Biochemist: A tyrosine on a helix of this target, a bacterial degenerate transposase, meets all three heavy-chain CDR loops of an antibody Fv.

Target: MTIQLSDLGQVYLVCGKTDMRQGIDSLAYLIKSQFNLDPFSGQVYLFCGGRKDRFKALYWDGQGFWLLYKRFENGKLTWPNNEEEVKALTSEQVDWLMKGFSIIPKINVSKSRDFY

Starting design: VH: QVQLVQSGAEVKKPGSSVKVSCKASGGSSSIVGVSWVRQAPGQGLEWMGGIDLFRDTTNYAQKFQGRVTITADESTSTAYMELSSLRSEDTAVYYCARLLLSLQGSKLLDIWGQGTMVTVSS VL: DIQMTQSPSTLSASVGDRVTITCRASQSIDEYLAWYQQKPGKAPKLLIYKADILQSGVPSRFSGSGSGTEFTLTISSLQPDDFATYYCQQDDDLPYTFGGGTKVEIK

Backbone model:
Amino acid sequence: MTIQLSDLGQVYLVCGKTDMRQGIDSLAYLIKSQFNLDPFSGQVYLFCGGRKDRFKALYWDGQGFWLLYKRFENGKLTWPNNEEEVKALTSEQVDWLMKGFSIIPKINVSKSRDFY
Amino acid sequence: QVQLVQSGAEVKKPGSSVKVSCKASGGSSSIVGVSWVRQAPGQGLEWMGGIDLFRDTTNYAQKFQGRVTITADESTSTAYMELSSLRSEDTAVYYCARLLLSLQGSKLLDIWGQGTMVTVSS
Amino acid sequence: DIQMTQSPSTLSASVGDRVTITCRASQSIDEYLAWYQQKPGKAPKLLIYKADILQSGVPSRFSGSGSGTEFTLTISSLQPDDFATYYCQQDDDLPYTFGGGTKVEIK
């Protein structure tokens, strides 16, 4: 069974280095407080810390929060961290991320700007 | 950009209460958390307490426990701080400040109100 | 409560000087320290959080460092706009206490 994040809603990448010790309540609070986005929107928010082989996905399903934590056994993520901002990902970019490809990053900053 | 606008200066007698308002406006104008900080004339900053509307929690410094009440009205984007049993030592400027939680886990006060002078004298 | 001790309490300096202010915590607060600037009659302004991260819109002449119990704020080349009082605040554990402040004055 494969989890398809893009089927849940729009996937957003939270740029910057996140303290991954933060749980559901802290991550939801910072989405609202720092980025003025709605953690209850049904969108998916992705976070990455200093270890580039893993990410967290925060998702509200209408009844509760899910915090999905994926670790890749091979490969490294490249995660934009030059500015703290939120960028929309395309379904193709999400698919690359879920396969653990390090190439998502190239879109990545350039292509995400094209969408903003 | 979000702005915090506080209610006007007040002169109070010892033993009375004061309630200071802090209204967010501009930008999204959503308030999810507010801290209250006071400063007596010529003195430093003193954290009094705060409210987190997302977690539905309120926290007070022990010095003010029992005398301070912090509330908010989400429909008006307004936070309130009420200090009871006032003493002359409570003469100070009272600030509200927006509480953010950063990606790095910091609880920071990024936007401050203009301050409300409360003078307690007989 | 975590006590925050700032030094010096007052500092005289000239435009262009390098200024260093220290803040010491009574117990480890890891990197959970912020710096604020306050001018007379004005509300404090956030400069630095997480010990060394510059808030958006703050000039790059401001920097912070430290971890555990000892922290510094540095102004690399003091400008006229920088004459103010500076406060540290820990945000590791409630209550989120401030230091006593450091007034930077014109020499």

Structural biologist: That is target Tyr29, with numbering sequential along each chain. All structures here are modelled, and the effects on binding are estimates that no experiment has tested.

Biochemist: The first step combines heavy G33R and L100T. What do the original residues touch?

Structural biologist: Gly33 in CDR-H1 grazes target Tyr29, and Leu100 in CDR-H3 rests against target Ser33. Predicted binding is far weaker, with no reliable placement of the antibody. Arginine may crowd the tyrosine, but the two effects cannot be separated.

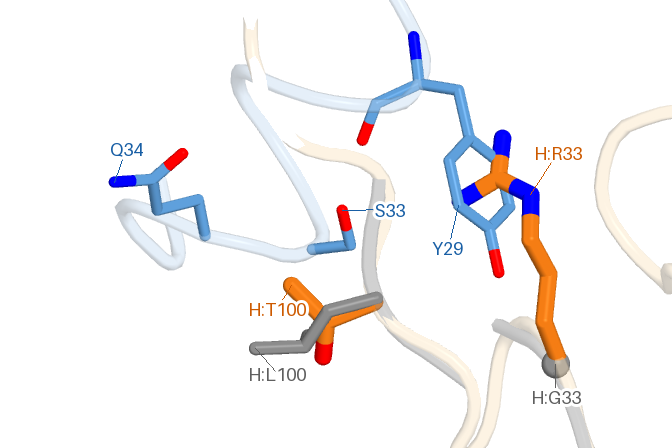
Heavy G33R and L100T overlaid on the earlier pose, with old side chains gray, new ones orange, and target Tyr29, Ser33 and Gln34 blue. Dashes in these pictures mark polar contacts in a single prediction; the description keeps to bonds found in a majority of the models.

Biochemist: What about heavy L100I alone, against the same serine?

Structural biologist: It is expected to help, and becomes the running best. Isoleucine still meets target Ser33, so the contacts don't explain the gain. Its branch near the backbone may steady the loop.

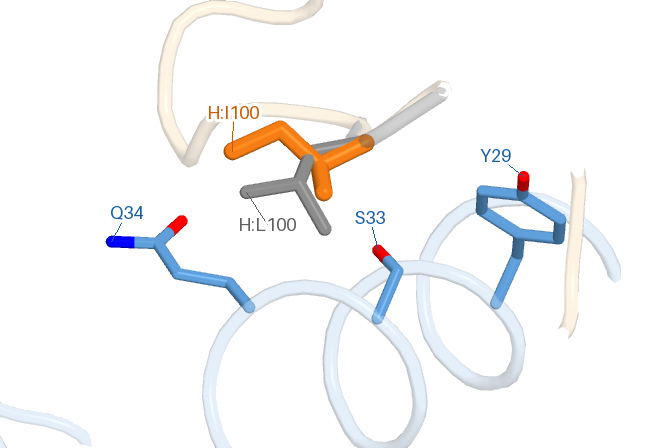
Heavy L100I beside target Tyr29, Ser33 and Gln34.

Biochemist: And heavy S102Q, further along CDR-H3?

Structural biologist: Ser102 brushes target Gln22, Leu30 and Gln34. The modelled interface deteriorates sharply. Glutamine settles against target Gln34, but hydrogen bonds from heavy Ser28 to target Asn36 and heavy Gln104 to target Glu84 disappear. The longer side chain probably shifts the fit.

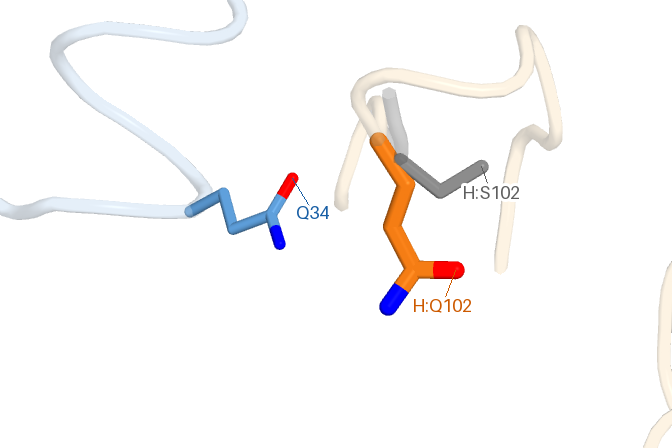
Heavy S102Q beside target Gln34.

Biochemist: Suppose heavy I100A comes with Q104M?

Structural biologist: Ile100 leans on target Ser33, while Gln104 hydrogen-bonds to target Glu84. The predicted effect is strongly negative. Alanine hardly reaches the helix, methionine lies against target Lys17, and CDR-H3 loses backbone hydrogen bonds to target Ser33 and Gln34. Lost bulk, lost polarity or both could be responsible.

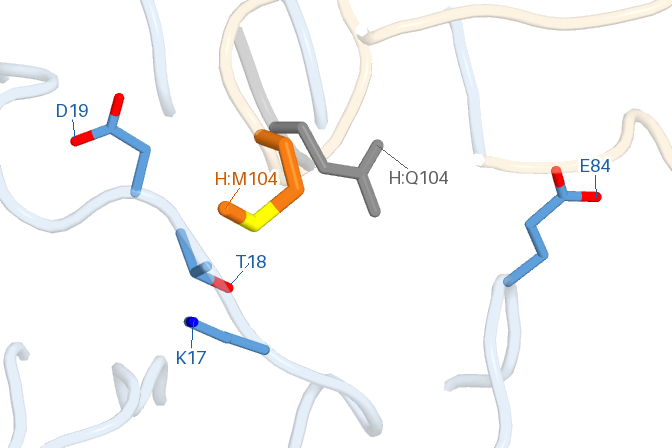
Heavy Q104M with target Lys17, Thr18, Asp19 and Glu84.

Biochemist: How does heavy S102D fare?

Structural biologist: It replaces the serine skimming target Gln22, Leu30 and Gln34, and is predicted to bind much worse. Aspartate keeps those faint contacts, but heavy Gln104 trades target Glu84 for the backbone of target Lys17. Repulsion between the aspartate and Glu84 is plausible.

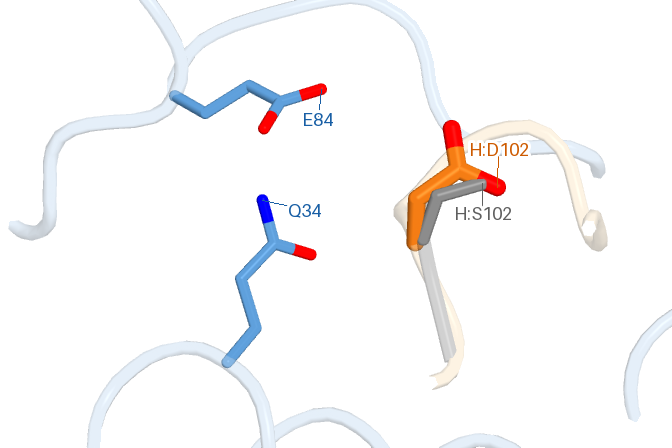
Heavy S102D near target Gln34 and Glu84.

Biochemist: What does heavy G33A do, where glycine just reaches target Tyr29?

Structural biologist: Predicted binding is essentially unchanged. Alanine touches the tyrosine just as faintly, so a methyl group seems tolerated. The running best still carries only L100I.

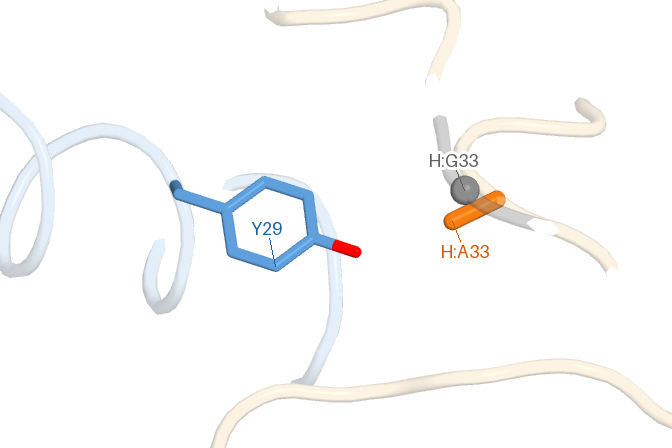
Heavy G33A beside target Tyr29.

Biochemist: And heavy G33A together with R55W?

Structural biologist: Gly33 borders target Tyr29, while Arg55 in CDR-H2 contacts target Asp25 and hydrogen-bonds to target Ser26. The modelled interface improves, and both substitutions join the running best. Tryptophan lies against Asp25 and Tyr29, and heavy Asp52 gains a hydrogen bond to that tyrosine. Since alanine alone changes little, the gain likely comes from the broad indole ring covering the helix.

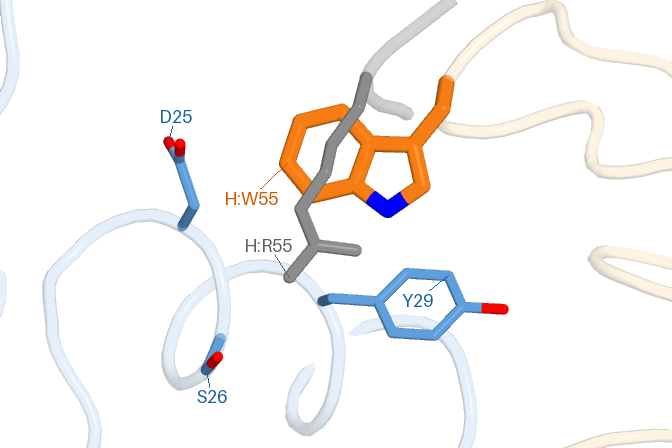
Heavy R55W with target Asp25, Ser26 and Tyr29.

Biochemist: The next step pairs heavy W55R with L101Y. What happens?

Structural biologist: Trp55 covers target Asp25 and Tyr29. Leu101 nestles among target Ser26, Tyr29 and Leu30, its backbone hydrogen-bonded to Ser33. The pair is expected to hurt badly. The new tyrosine keeps leucine's contacts and arginine regains target Ser26, but heavy Asp52 leaves target Tyr29. Removing the indole and crowding position 101 may both contribute.

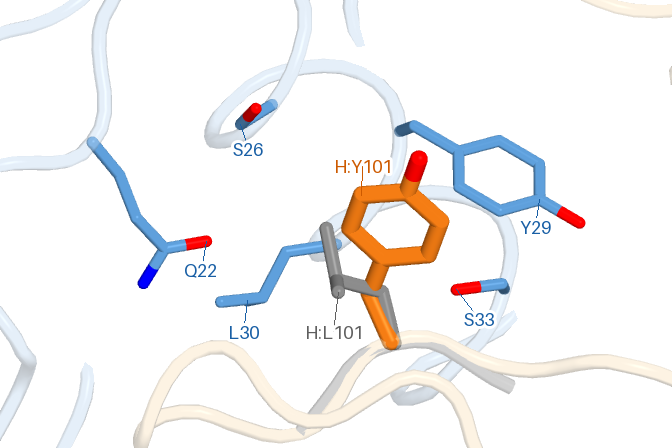
Heavy L101Y among target Gln22, Ser26, Tyr29, Leu30 and Ser33.

Biochemist: What about heavy G105T in CDR-H3?

Structural biologist: Gly105 makes glancing contact with target Gln22. With threonine, predicted binding is much weaker, and no dependable arrangement emerges. The loop may need glycine's small size or backbone freedom.

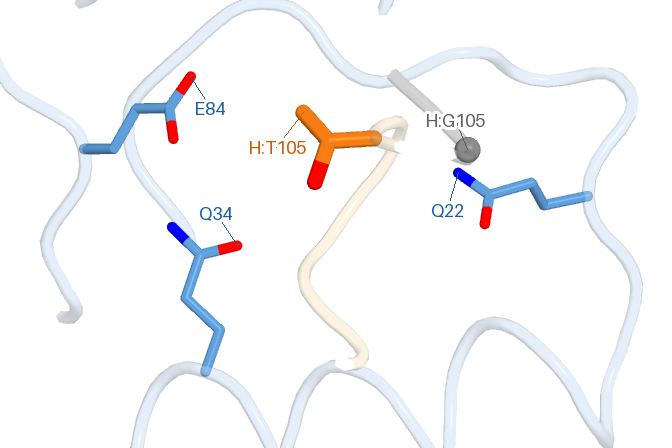
Heavy G105T overlaid on the earlier pose, near target Gln22, Gln34 and Glu84.

Biochemist: How do heavy S30Y and F54M do together?

Structural biologist: Ser30 in CDR-H1 grazes target Lys32 and Asn36. Phe54 in CDR-H2 sits among target Ala28, Tyr29, Lys32, Pro39 and Phe40. The predicted effect is negative. The new tyrosine meets Lys32 and methionine keeps phenylalanine's partners, but target Tyr29 loses its hydrogen bond with heavy Asp52 and its packing with heavy Trp55. A rigid ring may suit position 54 better, though neither substitution is isolated.

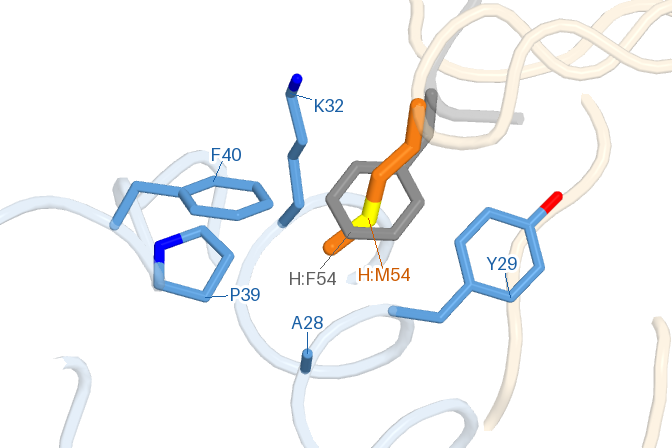
Heavy F54M among target Ala28, Tyr29, Lys32, Pro39 and Phe40.

Biochemist: And heavy W55A, where the ring lies on target Asp25 and Tyr29?

Structural biologist: That variant is predicted to bind far worse. Alanine makes no lasting contact, and heavy Asp52 again loses its hydrogen bond to target Tyr29. This suggests that tryptophan both supplies packing and supports its neighbour.

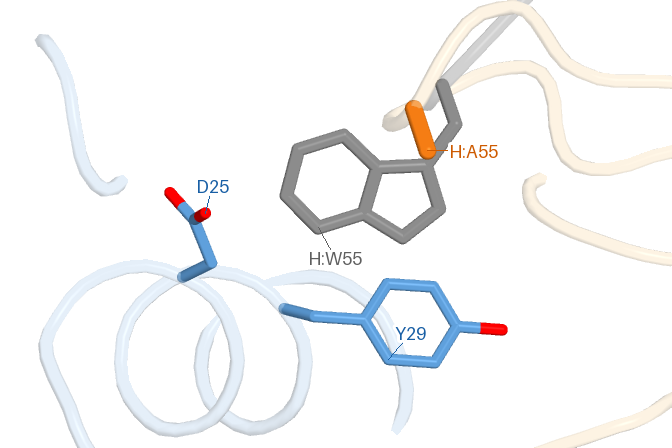
Heavy W55A near target Asp25 and Tyr29.

Biochemist: What follows from heavy I100T?

Structural biologist: In the running best, Ile100 presses against target Ser33 and Gln34. The modelled interface deteriorates greatly. Threonine retains only Ser33, and heavy Leu103 and Gln104 lose contact with target Lys17. Threonine also branches near the backbone, so isoleucine's nonpolar bulk probably matters along with its shape.

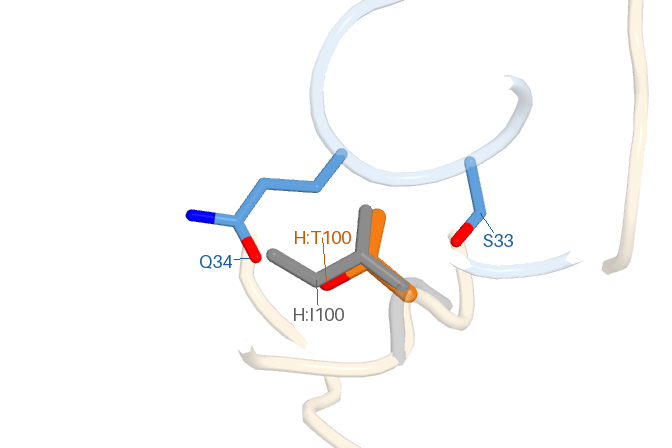
Heavy I100T beside target Ser33 and Gln34.

Biochemist: Suppose heavy I100W comes with S102Y?

Structural biologist: These replace the isoleucine on target Ser33 and Gln34 and the serine near target Gln22, Leu30 and Gln34. They are expected to hurt severely, leaving the antibody's position too uncertain to assign contacts. Two large rings may overfill the space along the helix.

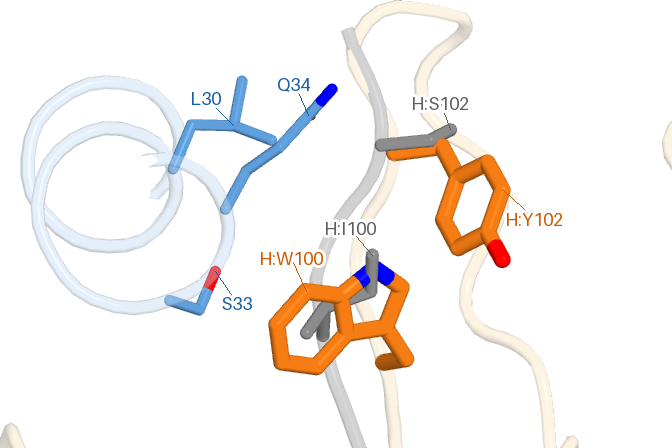
Heavy I100W and S102Y with target Leu30, Ser33 and Gln34.

Biochemist: And heavy L101Y by itself?

Structural biologist: Leu101 fits against target Ser26, Tyr29 and Leu30. Predicted binding is far weaker even with heavy Trp55 present, and the complex has no trustworthy geometry. Tyrosine is probably too bulky or polar here, consistent with the earlier pairing.

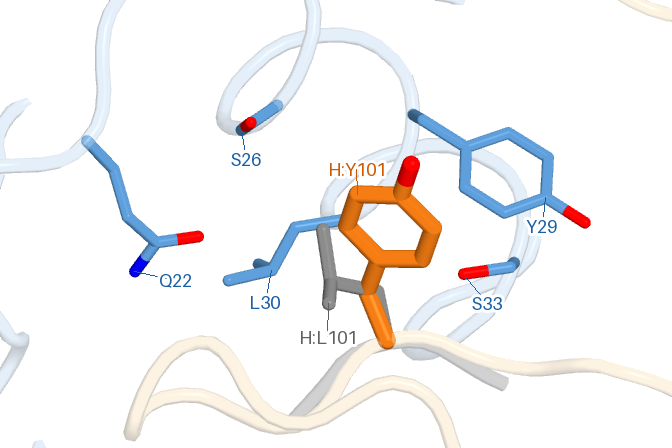
Heavy L101Y with target Gln22, Ser26, Tyr29, Leu30 and Ser33.

Biochemist: Which design comes out best overall?

Structural biologist: The one carrying heavy G33A, R55W and L100I, which is predicted to bind far better than the start.

Its sequence: VH: QVQLVQSGAEVKKPGSSVKVSCKASGGSSSIVAVSWVRQAPGQGLEWMGGIDLFWDTTNYAQKFQGRVTITADESTSTAYMELSSLRSEDTAVYYCARLILSLQGSKLLDIWGQGTMVTVSS VL: DIQMTQSPSTLSASVGDRVTITCRASQSIDEYLAWYQQKPGKAPKLLIYKADILQSGVPSRFSGSGSGTEFTLTISSLQPDDFATYYCQQDDDLPYTFGGGTKVEIK

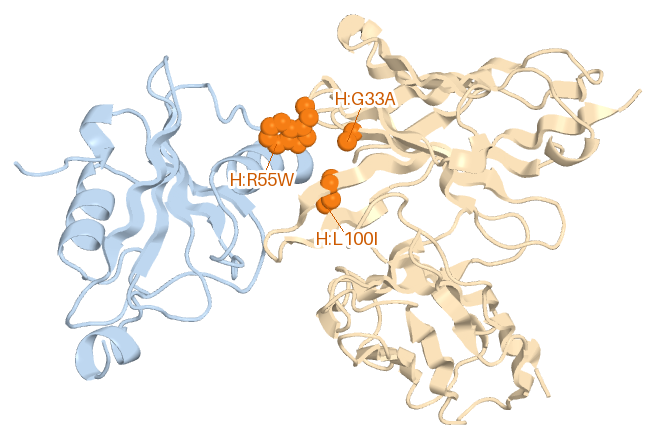
The whole final complex, target pale blue and antibody pale orange, with side chains that differ from the start as orange spheres.

Biochemist: So what does this target want from a binder?

Structural biologist: The predictions favor surrounding target Tyr29 with aromatic heavy Phe54 and Trp55, aliphatic Leu101 and a hydrogen bond from Asp52, while heavy Ile100 covers target Ser33 and Gln34. Heavy Leu103, never varied, reaches nonpolar target Val14, Leu30 and Phe35 and pairs backbones with target Asp19. Polar support comes from heavy Gln104 at target Lys17 and Glu84, and from light Lys50, which forms a salt bridge with target Asp19.

They also favor keeping heavy positions 33, 102 and 105 small: glycine or alanine, serine, and glycine, respectively. On the heavy chain, they argue against trimming position 55, making 100 polar, putting tyrosine at 101, or adding bulk or negative charge at 102.